Interviewer: The target is a DUF5615 domain-containing protein from Bacteroidota, possibly just one domain of it, and the binder is an antibody Fv.

Target sequence: MKVLLDENIDIRFRNAFDNTGHEVFTVRYMGWNGIKNGQLLRLMQQEAFDVLIAVDKNLPYQQNADTLPVSVLILDVRKNVLTQLQLFVPLILERLANDLPKEMATLRIA

Starting heavy and light chains: VH: EVQLVQSGPELKKPGASVKVSCKASGYIFAFYLMNWVRQAPGQGLEWMGWIRAFDDEFTYADDFKGRFVFSLDTSVSTAYLQISSLKAEDTAVYYCERRSPHFNWGQGTLVTVSS VL: DIQVTQSPSSLSASVGDRVTITCITSTDTFAMFNWYQQKPGKVPKLLISGSKTLQPGVPSRFSGSGSGTDFTLTISSLQPEDVATYYCLQLYDDFLTFGQGTKVEIK

Co-folded model of the target and the binder:
Amino acid sequence: MKVLLDENIDIRFRNAFDNTGHEVFTVRYMGWNGIKNGQLLRLMQQEAFDVLIAVDKNLPYQQNADTLPVSVLILDVRKNVLTQLQLFVPLILERLANDLPKEMATLRIA
Amino acid sequence: EVQLVQSGPELKKPGASVKVSCKASGYIFAFYLMNWVRQAPGQGLEWMGWIRAFDDEFTYADDFKGRFVFSLDTSVSTAYLQISSLKAEDTAVYYCERRSPHFNWGQGTLVTVSS
Amino acid sequence: DIQVTQSPSSLSASVGDRVTITCITSTDTFAMFNWYQQKPGKVPKLLISGSKTLQPGVPSRFSGSGSGTDFTLTISSLQPEDVATYYCLQLYDDFLTFGQGTKVEIK
């Protein structure tokens, strides 16, 4: 899958996906810093991205009539730091191996 | 299908001005960084800075603050590099380059400054 | 600004030789590091993105490696069509920095 890591995610997190068969990009690499979420998702669709990975639980939801332009995975991290983000890698890879609906889903570790 | 087509070569005298254009197609122009890169004859690549239309953000490399001005016209998807008070050392090929994900380059514009 | 030191500035090798080009950065670029090939009179061509990802259509004899501040482009078996100048680029911050270039020639 083609994956974008949101601006607030440590760019080193991309390295956790090396040799997984997924193409992983950061907002910084794309030069999309400061682009708001609604427009960011449309740009992702234009560039054929499959999924946004983010940590911001307050991202806007689309309601009722429409799906999102791409899938969104929210990581429910205790602290937004690399060591905590890395704990989500197996769960992320499991989700990327299956069909991803164009919806917002929250990932949690027990 | 991303294409960057630059204006043709320029021959100028010292003290004149030049404006190089870079017309873009195949993507949403306003949301991608447009870089400018200089290459003097027989020399390496030198990053000059970037501009983006979406939020009017820009950065100039230190050596290019002053006589070098980036601008955009989103109505025609075109980036511009203007160089004022031309000096002989401004003789170079000037490239536009769209950053990520594919790093697309224009064909380059030779600007020659000689008396 | 992040400084990039590329070496050697030029090299001459025989067809079939292994060629190694090195770039050292003043700080960690977190794999935001590219390699370009430029043939005389041509625009630069991206060979390697993200320090090690080979671009489509680039021959498999090209490879990138490195970590932290030290990055290497390797041509495992030099071919006549590989005569070019090679540049590295750091793109971690808002300022991009090219290496000085390495001119590769055939003996």

Where does the antibody sit?

Designer: The heavy chain covers the target's Gly31 to Ile35 loop and the helix bearing Leu43, Gln46 and Glu47. The light chain lies by Ile11, Arg12 and Asp18, and both meet Tyr29. I label antibody residues heavy or light, numbered sequentially along each chain; unlabelled residues are the target's. The structures and outcomes are all computed, so they are plausible estimates rather than measurements.

Interviewer: The first candidate has heavy F31Y, R99Q and P101T. What is the impact on binding strength?

Designer: Predicted strength increases, and all three carry forward. Heavy Tyr31 keeps the phenylalanine's packing on Ile35, Gln39 and Leu43 and adds a backbone hydrogen bond to Trp32. Heavy Gln99 bonds to the Tyr29 backbone, which the arginine only grazed. Where proline met just Met30, heavy Thr101 also reaches Phe25, Phe49 and Lys2, hydrogen bonding to the last. That broader fit may outweigh the contacts heavy Ser100 loses.

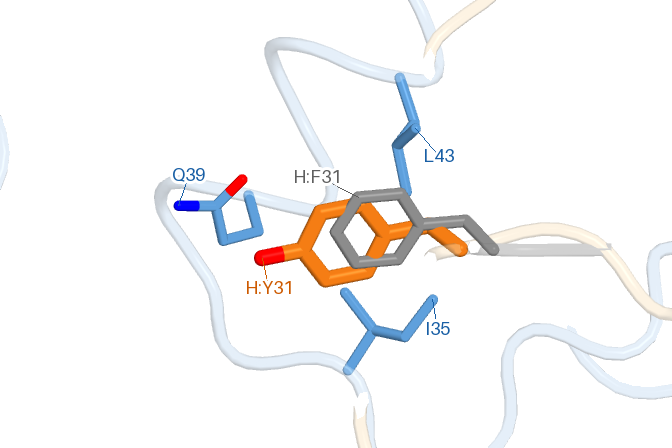
Heavy F31Y beside Ile35, Gln39 and Leu43, with the old side chain gray, the new one orange and target residues blue. These views use one predicted model apiece and draw its polar contacts as dashes; some don't hold up in repeat predictions, and the text doesn't count them.

Interviewer: With heavy Y32N and R52Y, is it a stronger binder than the best design so far, or a weaker one?

Designer: Far weaker, by prediction. Heavy Tyr32 lay against Trp32, Leu43 and Glu47, hydrogen bonding to Glu47, while heavy Arg52 bonded to the backbone of Gly31 and Asn33. The replacements give no reliable pose, so I can't say which does the damage.

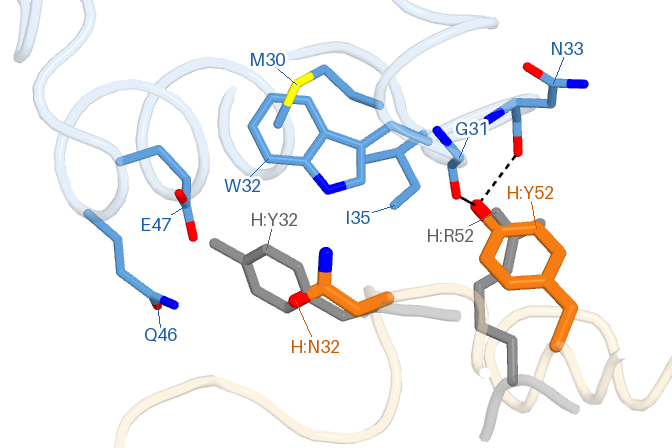
Heavy R52Y and Y32N near Gly31, Trp32, Asn33 and Glu47.

Interviewer: Are heavy I28E and R98D gain-of-affinity changes?

Designer: No, predicted affinity drops sharply. Heavy Arg98 formed a salt bridge with Glu47; aspartate has the opposite charge and finds no stable partner. Heavy Glu28 still touches Gln46 but loses the isoleucine's backbone bond there and its packing on Leu43. Two new acids near Glu47's helix probably suit it poorly.

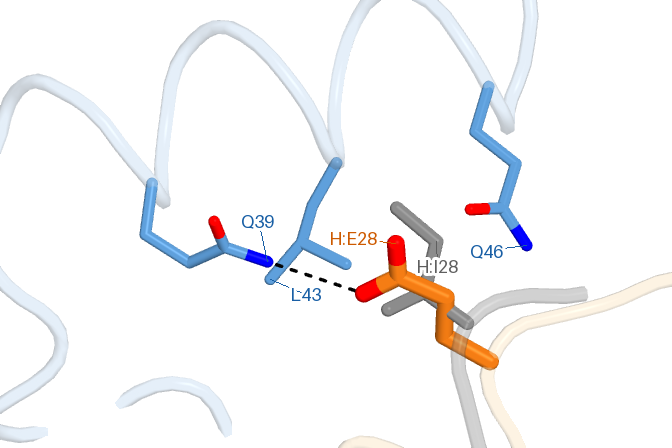
Heavy I28E with Gln39, Leu43 and Gln46.

Interviewer: I need something at least as good as the best design so far. Does heavy Y31L with light F30V clear that bar?

Designer: No, it is predicted to fall short. Heavy Leu31 retains only Leu43, giving up Ile35, Gln39 and the bond to Trp32. Light Phe30 rested on Ile11 and Arg12, whereas valine just brushes Ile11. Both changes swap a broad ring for a smaller side chain, which likely leaves less surface covered.

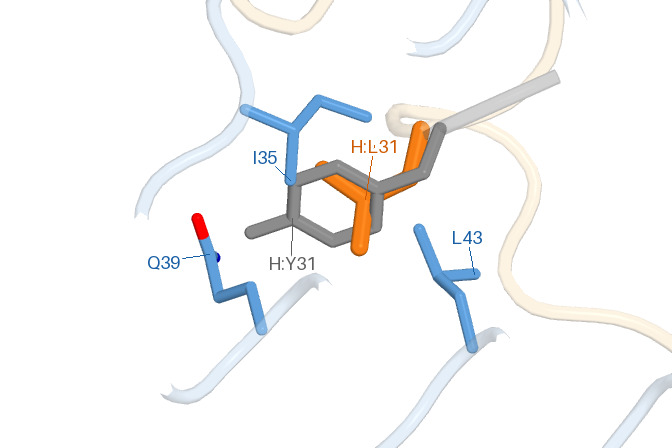
Heavy Y31L against Ile35, Gln39 and Leu43.

Interviewer: What happens to affinity with heavy S100E plus light F30V and Y92D?

Designer: Computed affinity falls. Heavy Glu100 gains a backbone bond to Tyr29 but, unlike the lightly touching serine, puts negative charge beside Glu47. Light Val30 and light Asp92 hardly reach Ile11, which both rings covered, and the backbone bond from light Tyr92 to Arg28 goes. Repulsion and lost packing may both contribute.

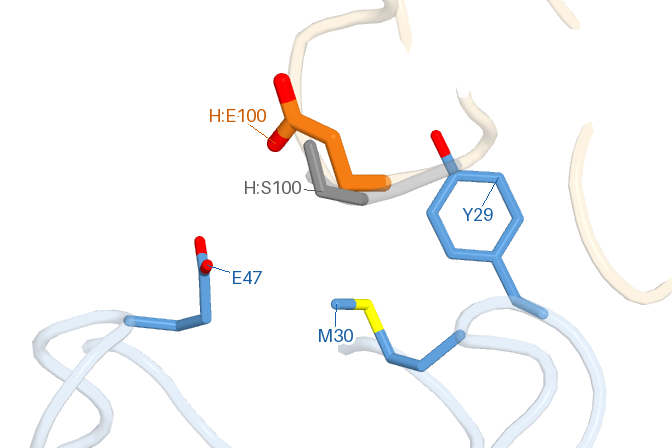
Heavy S100E near Tyr29, Met30 and Glu47.

Interviewer: Would heavy Y32S with light T53D hurt how it sticks?

Designer: Yes, it's predicted to hurt. Light Asp53 turns the threonine's hydrogen bond with Arg14 into a salt bridge. But heavy Ser32 loses the tyrosine's hold on Trp32, Leu43 and Glu47, and neighbouring heavy Tyr31 lets go of Trp32 and Ile35. Serine seems too small for that space.

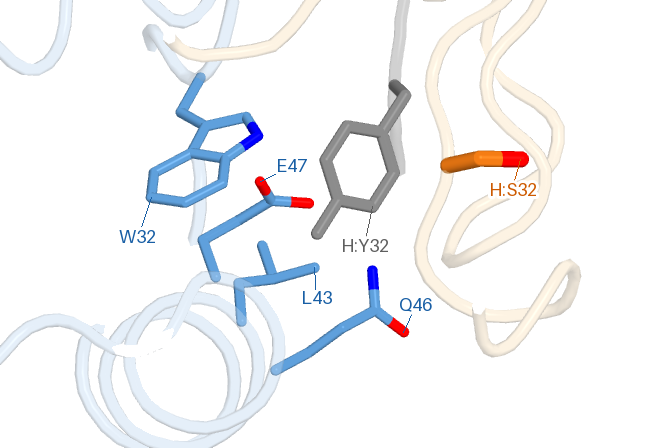
Heavy Y32S with Trp32, Leu43, Gln46 and Glu47.

Interviewer: How do light F30L, S49W and K52R affect binding strength?

Designer: Predicted strength is about the same, so they aren't kept. Light Trp49, in the framework, lies on Glu23 and Phe25, where serine made only glancing contacts. Meanwhile light Leu30 keeps Arg12 but loses Ile11, and light Arg52 drops the lysine's salt bridge with Asp18. Gains and losses may cancel.

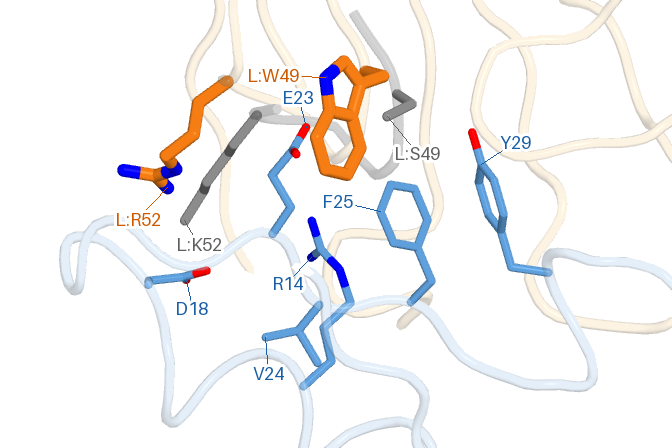
Light S49W and K52R near Asp18, Glu23 and Phe25.

Interviewer: Take heavy R52Y with light K52L and Y92F. Stronger or weaker?

Designer: Much weaker in the model, with no trustworthy pose. The original residues bonded to Gly31 and Asn33, Asp18, and Arg28, respectively. Both candidates with heavy R52Y lose their pose, so I suspect tyrosine can't replace arginine's several hydrogen bond donors along that backbone, though the change never appears alone.

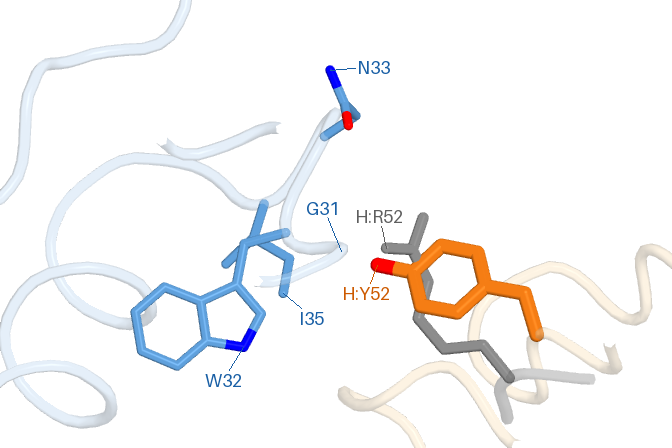
Heavy R52Y beside Gly31, Trp32, Asn33 and Ile35.

Interviewer: Do heavy G26A and S100T bring a gain in affinity?

Designer: No, they reduce predicted affinity. Heavy Thr100 skims Tyr29, Met30 and Glu47 just as serine did. Heavy Ala26 loses the glycine's backbone bond to Gln46, and heavy Ile28 comes off Leu43. Perhaps the loop needs a backbone shape that glycine adopts more easily.

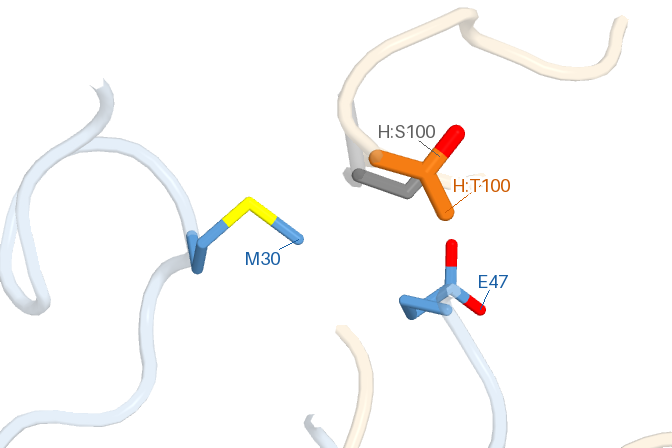
Heavy S100T near Met30 and Glu47.

Interviewer: Is heavy Y32S with light D93E at least as good as the best design so far?

Designer: No, it falls short in the prediction. Light Glu93, like the aspartate, scarcely meets Arg28. Heavy Ser32 again gives up the ring's contacts, and heavy Tyr31 again loses Trp32 and Ile35. The repetition points toward the missing bulk at heavy 32.

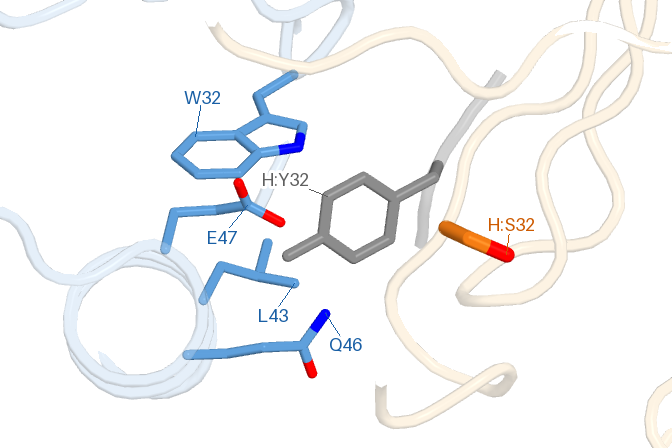
Heavy Y32S facing Trp32, Leu43 and Glu47.

Interviewer: What happens with heavy I28L and T101N plus light T53R?

Designer: Predicted affinity holds steady, and the best design so far stands. Heavy Leu28 still covers Leu43 and Gln46, without the backbone bond. Heavy Asn101 keeps Phe25 and Met30 but loses Lys2 and Phe49. Light Arg53 gains Phe25 and a salt bridge to Glu23, possibly compensating, though it sets like charge beside Arg14, the threonine's former partner.

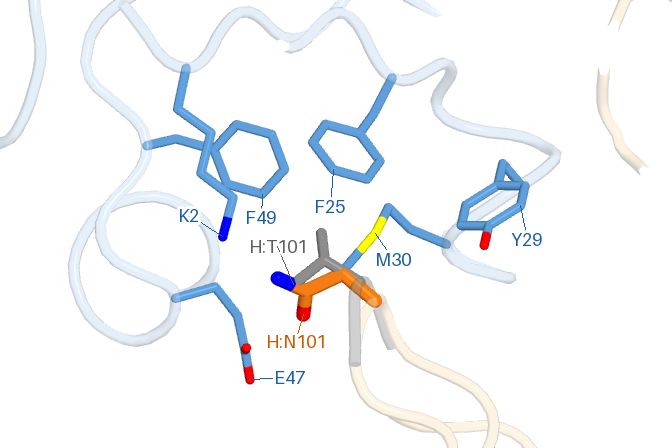
Heavy T101N among Lys2, Phe25, Met30 and Phe49.

Interviewer: Would heavy Y32F with light Y92H hurt?

Designer: No, the model expects no real effect, and the pair isn't kept. Heavy Phe32 preserves the packing on Trp32, Leu43 and Glu47 without the hydrogen bond, and heavy Ser100 now bonds to Glu47. Light His92 loses the tyrosine's contacts with Ile11 and Arg28. At heavy 32, the ring seems to matter more than the hydroxyl.

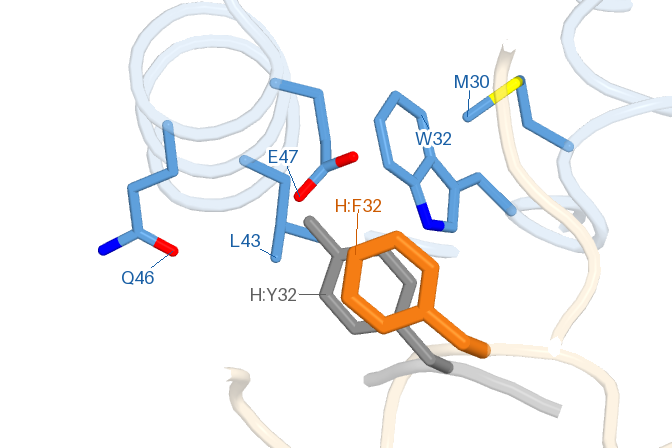
Heavy Y32F against Trp32, Leu43 and Glu47.

Interviewer: What is the impact of heavy Y32F with heavy L33R?

Designer: Predicted binding strength increases, and both carry forward. Heavy Phe32 again keeps the packing and loses the Glu47 bond. Heavy Arg33 rests on Gly31, as leucine did, and heavy Thr101 gains a backbone bond to Tyr29. These small differences don't clearly explain the improvement, and neither change can take sole credit.

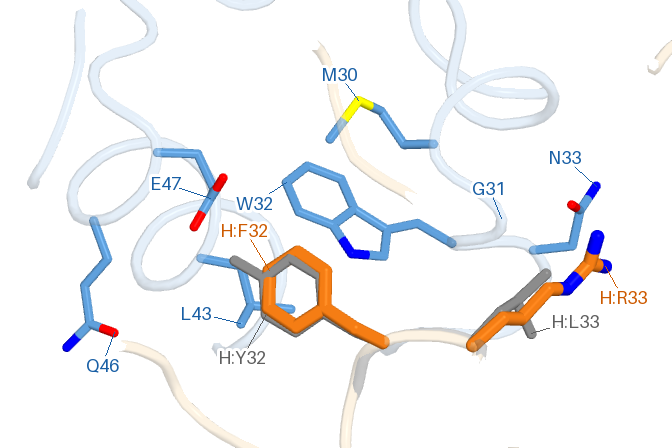
Heavy Y32F and L33R with Gly31, Trp32, Leu43 and Glu47.

Interviewer: Does heavy R98K with light F30L and N34W make a stronger binder than that, or a weaker one?

Designer: A weaker one, as modelled. Heavy Lys98 keeps the Glu47 salt bridge, and light Leu30 keeps Ile11 and Arg12. But light Trp34 loses the asparagine's hydrogen bond to Tyr29, and heavy Thr101 and heavy Phe103 lose their hold on Tyr29 too. The bulky tryptophan may unsettle the fit around it.

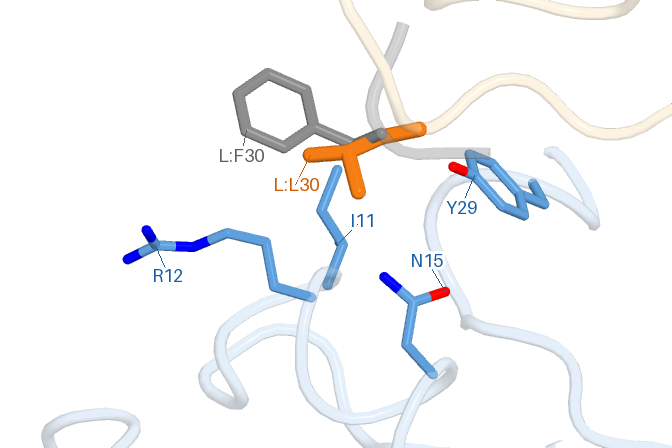
Light F30L beside Ile11, Arg12, Asn15 and Tyr29.

Interviewer: Do heavy H102R and light M32E raise affinity?

Designer: No, predicted affinity is essentially unchanged, so neither stays. Heavy Arg102 forms a salt bridge with Glu23, which histidine only brushed, but sits near positive Lys2. Light Glu32 keeps the methionine's Tyr29 contact, loses Arg28, and gains Ile11, a salt bridge to Arg14 and a hydrogen bond to Thr26. Stripping water from the new charges may cost what they earn.

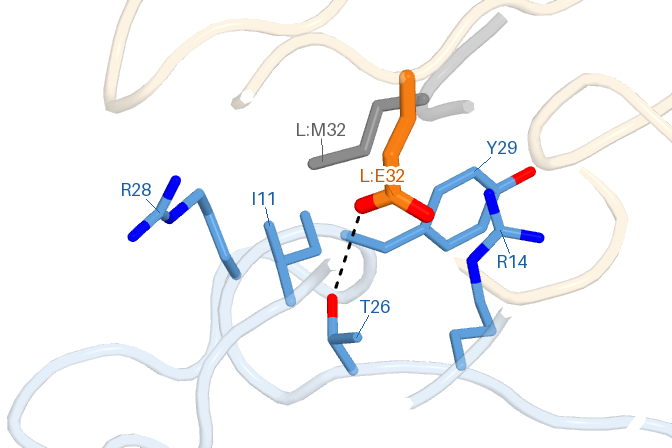
Light M32E among Ile11, Arg14, Thr26, Arg28 and Tyr29.

Interviewer: Does heavy D55G with light A31S and K52S measure up to the best design so far?

Designer: Yes, it is predicted to match it, without replacing it. Heavy 55 has no lasting contact either way. Light Ser31 hydrogen bonds to Asn15, which alanine merely grazed, while light Ser52 gives up the Asp18 salt bridge. That bridge again looks dispensable, at least when another contact arrives.

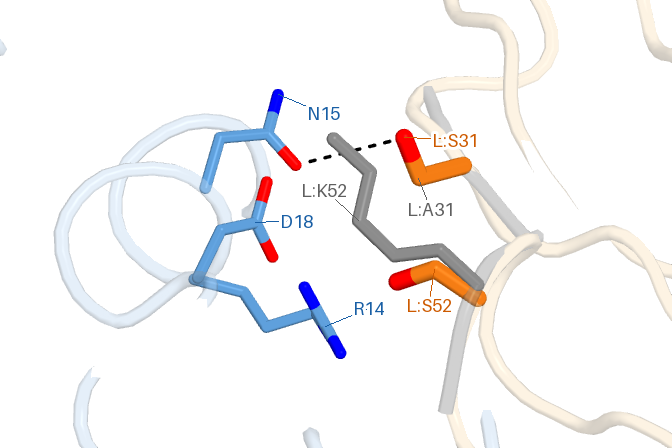
Light A31S and K52S near Arg14, Asn15 and Asp18.

Interviewer: What happens to affinity with heavy F32M and R33I plus light S49A?

Designer: It falls in the prediction. Heavy Met32 keeps Trp32 and Glu47 but loses Leu43, and the backbone bond from heavy Thr101 to Tyr29 disappears. Heavy Ile33 still meets Gly31, and light Ala49 stays as marginal as the serine. A flexible chain may fill heavy 32 less well than a ring, though the lost arginine could matter too.

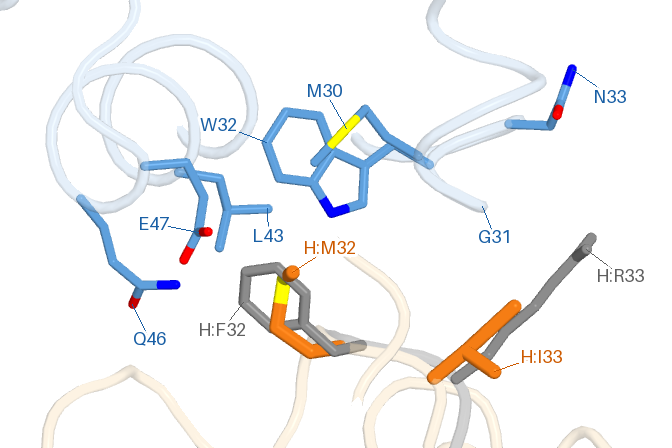
Heavy F32M and R33I with Gly31, Trp32, Leu43 and Glu47.

Interviewer: Which design is best overall?

Designer: The one with heavy F31Y, Y32F, L33R, R99Q and P101T and the original light chain. It is predicted to bind far better than the start, with a confidently modelled interface.

Final sequences: VH: EVQLVQSGPELKKPGASVKVSCKASGYIFAYFRMNWVRQAPGQGLEWMGWIRAFDDEFTYADDFKGRFVFSLDTSVSTAYLQISSLKAEDTAVYYCERQSTHFNWGQGTLVTVSS VL: DIQVTQSPSSLSASVGDRVTITCITSTDTFAMFNWYQQKPGKVPKLLISGSKTLQPGVPSRFSGSGSGTDFTLTISSLQPEDVATYYCLQLYDDFLTFGQGTKVEIK

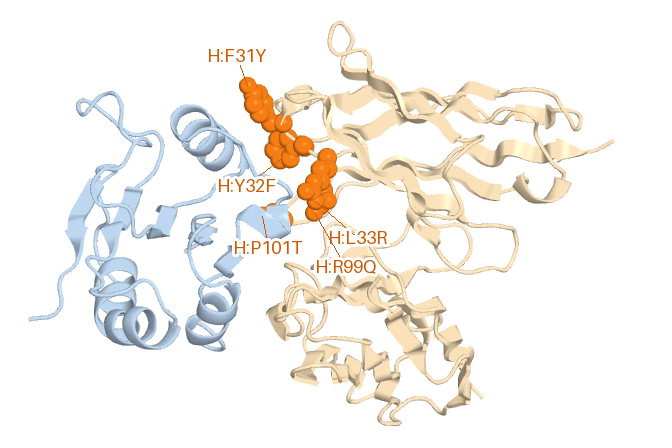
The whole final complex, with the target pale blue, the binder pale orange and side chains that differ from the start as orange spheres.

Interviewer: What does this target want from a binder?

Designer: The predictions favor aromatic rings at heavy 31 and 32, covering Ile35, Leu43 and Trp32, with a hydrophobic residue at heavy 28. They favor heavy Arg52 along the Gly31 and Asn33 backbone, heavy Arg33 over Gly31, and positive charge at heavy 98 for Glu47. Around Tyr29 and Met30, they favor neutral polar side chains: heavy Gln99, heavy Thr101 and light Asn34. Light Phe30 and light Tyr92 cover Ile11, although some replacements are tolerated.

Since the changes come in groups, individual preferences are inferences. Still, the predictions argue against acids near Glu47, small residues at heavy 32, valine at light 30, tyrosine at heavy 52, giving up heavy Gly26 and crowding Tyr29. Extra salt bridges to Arg14 or Glu23 bring no predicted net gain in these candidates, so preserving the heavy chain's packing and backbone bonds comes first.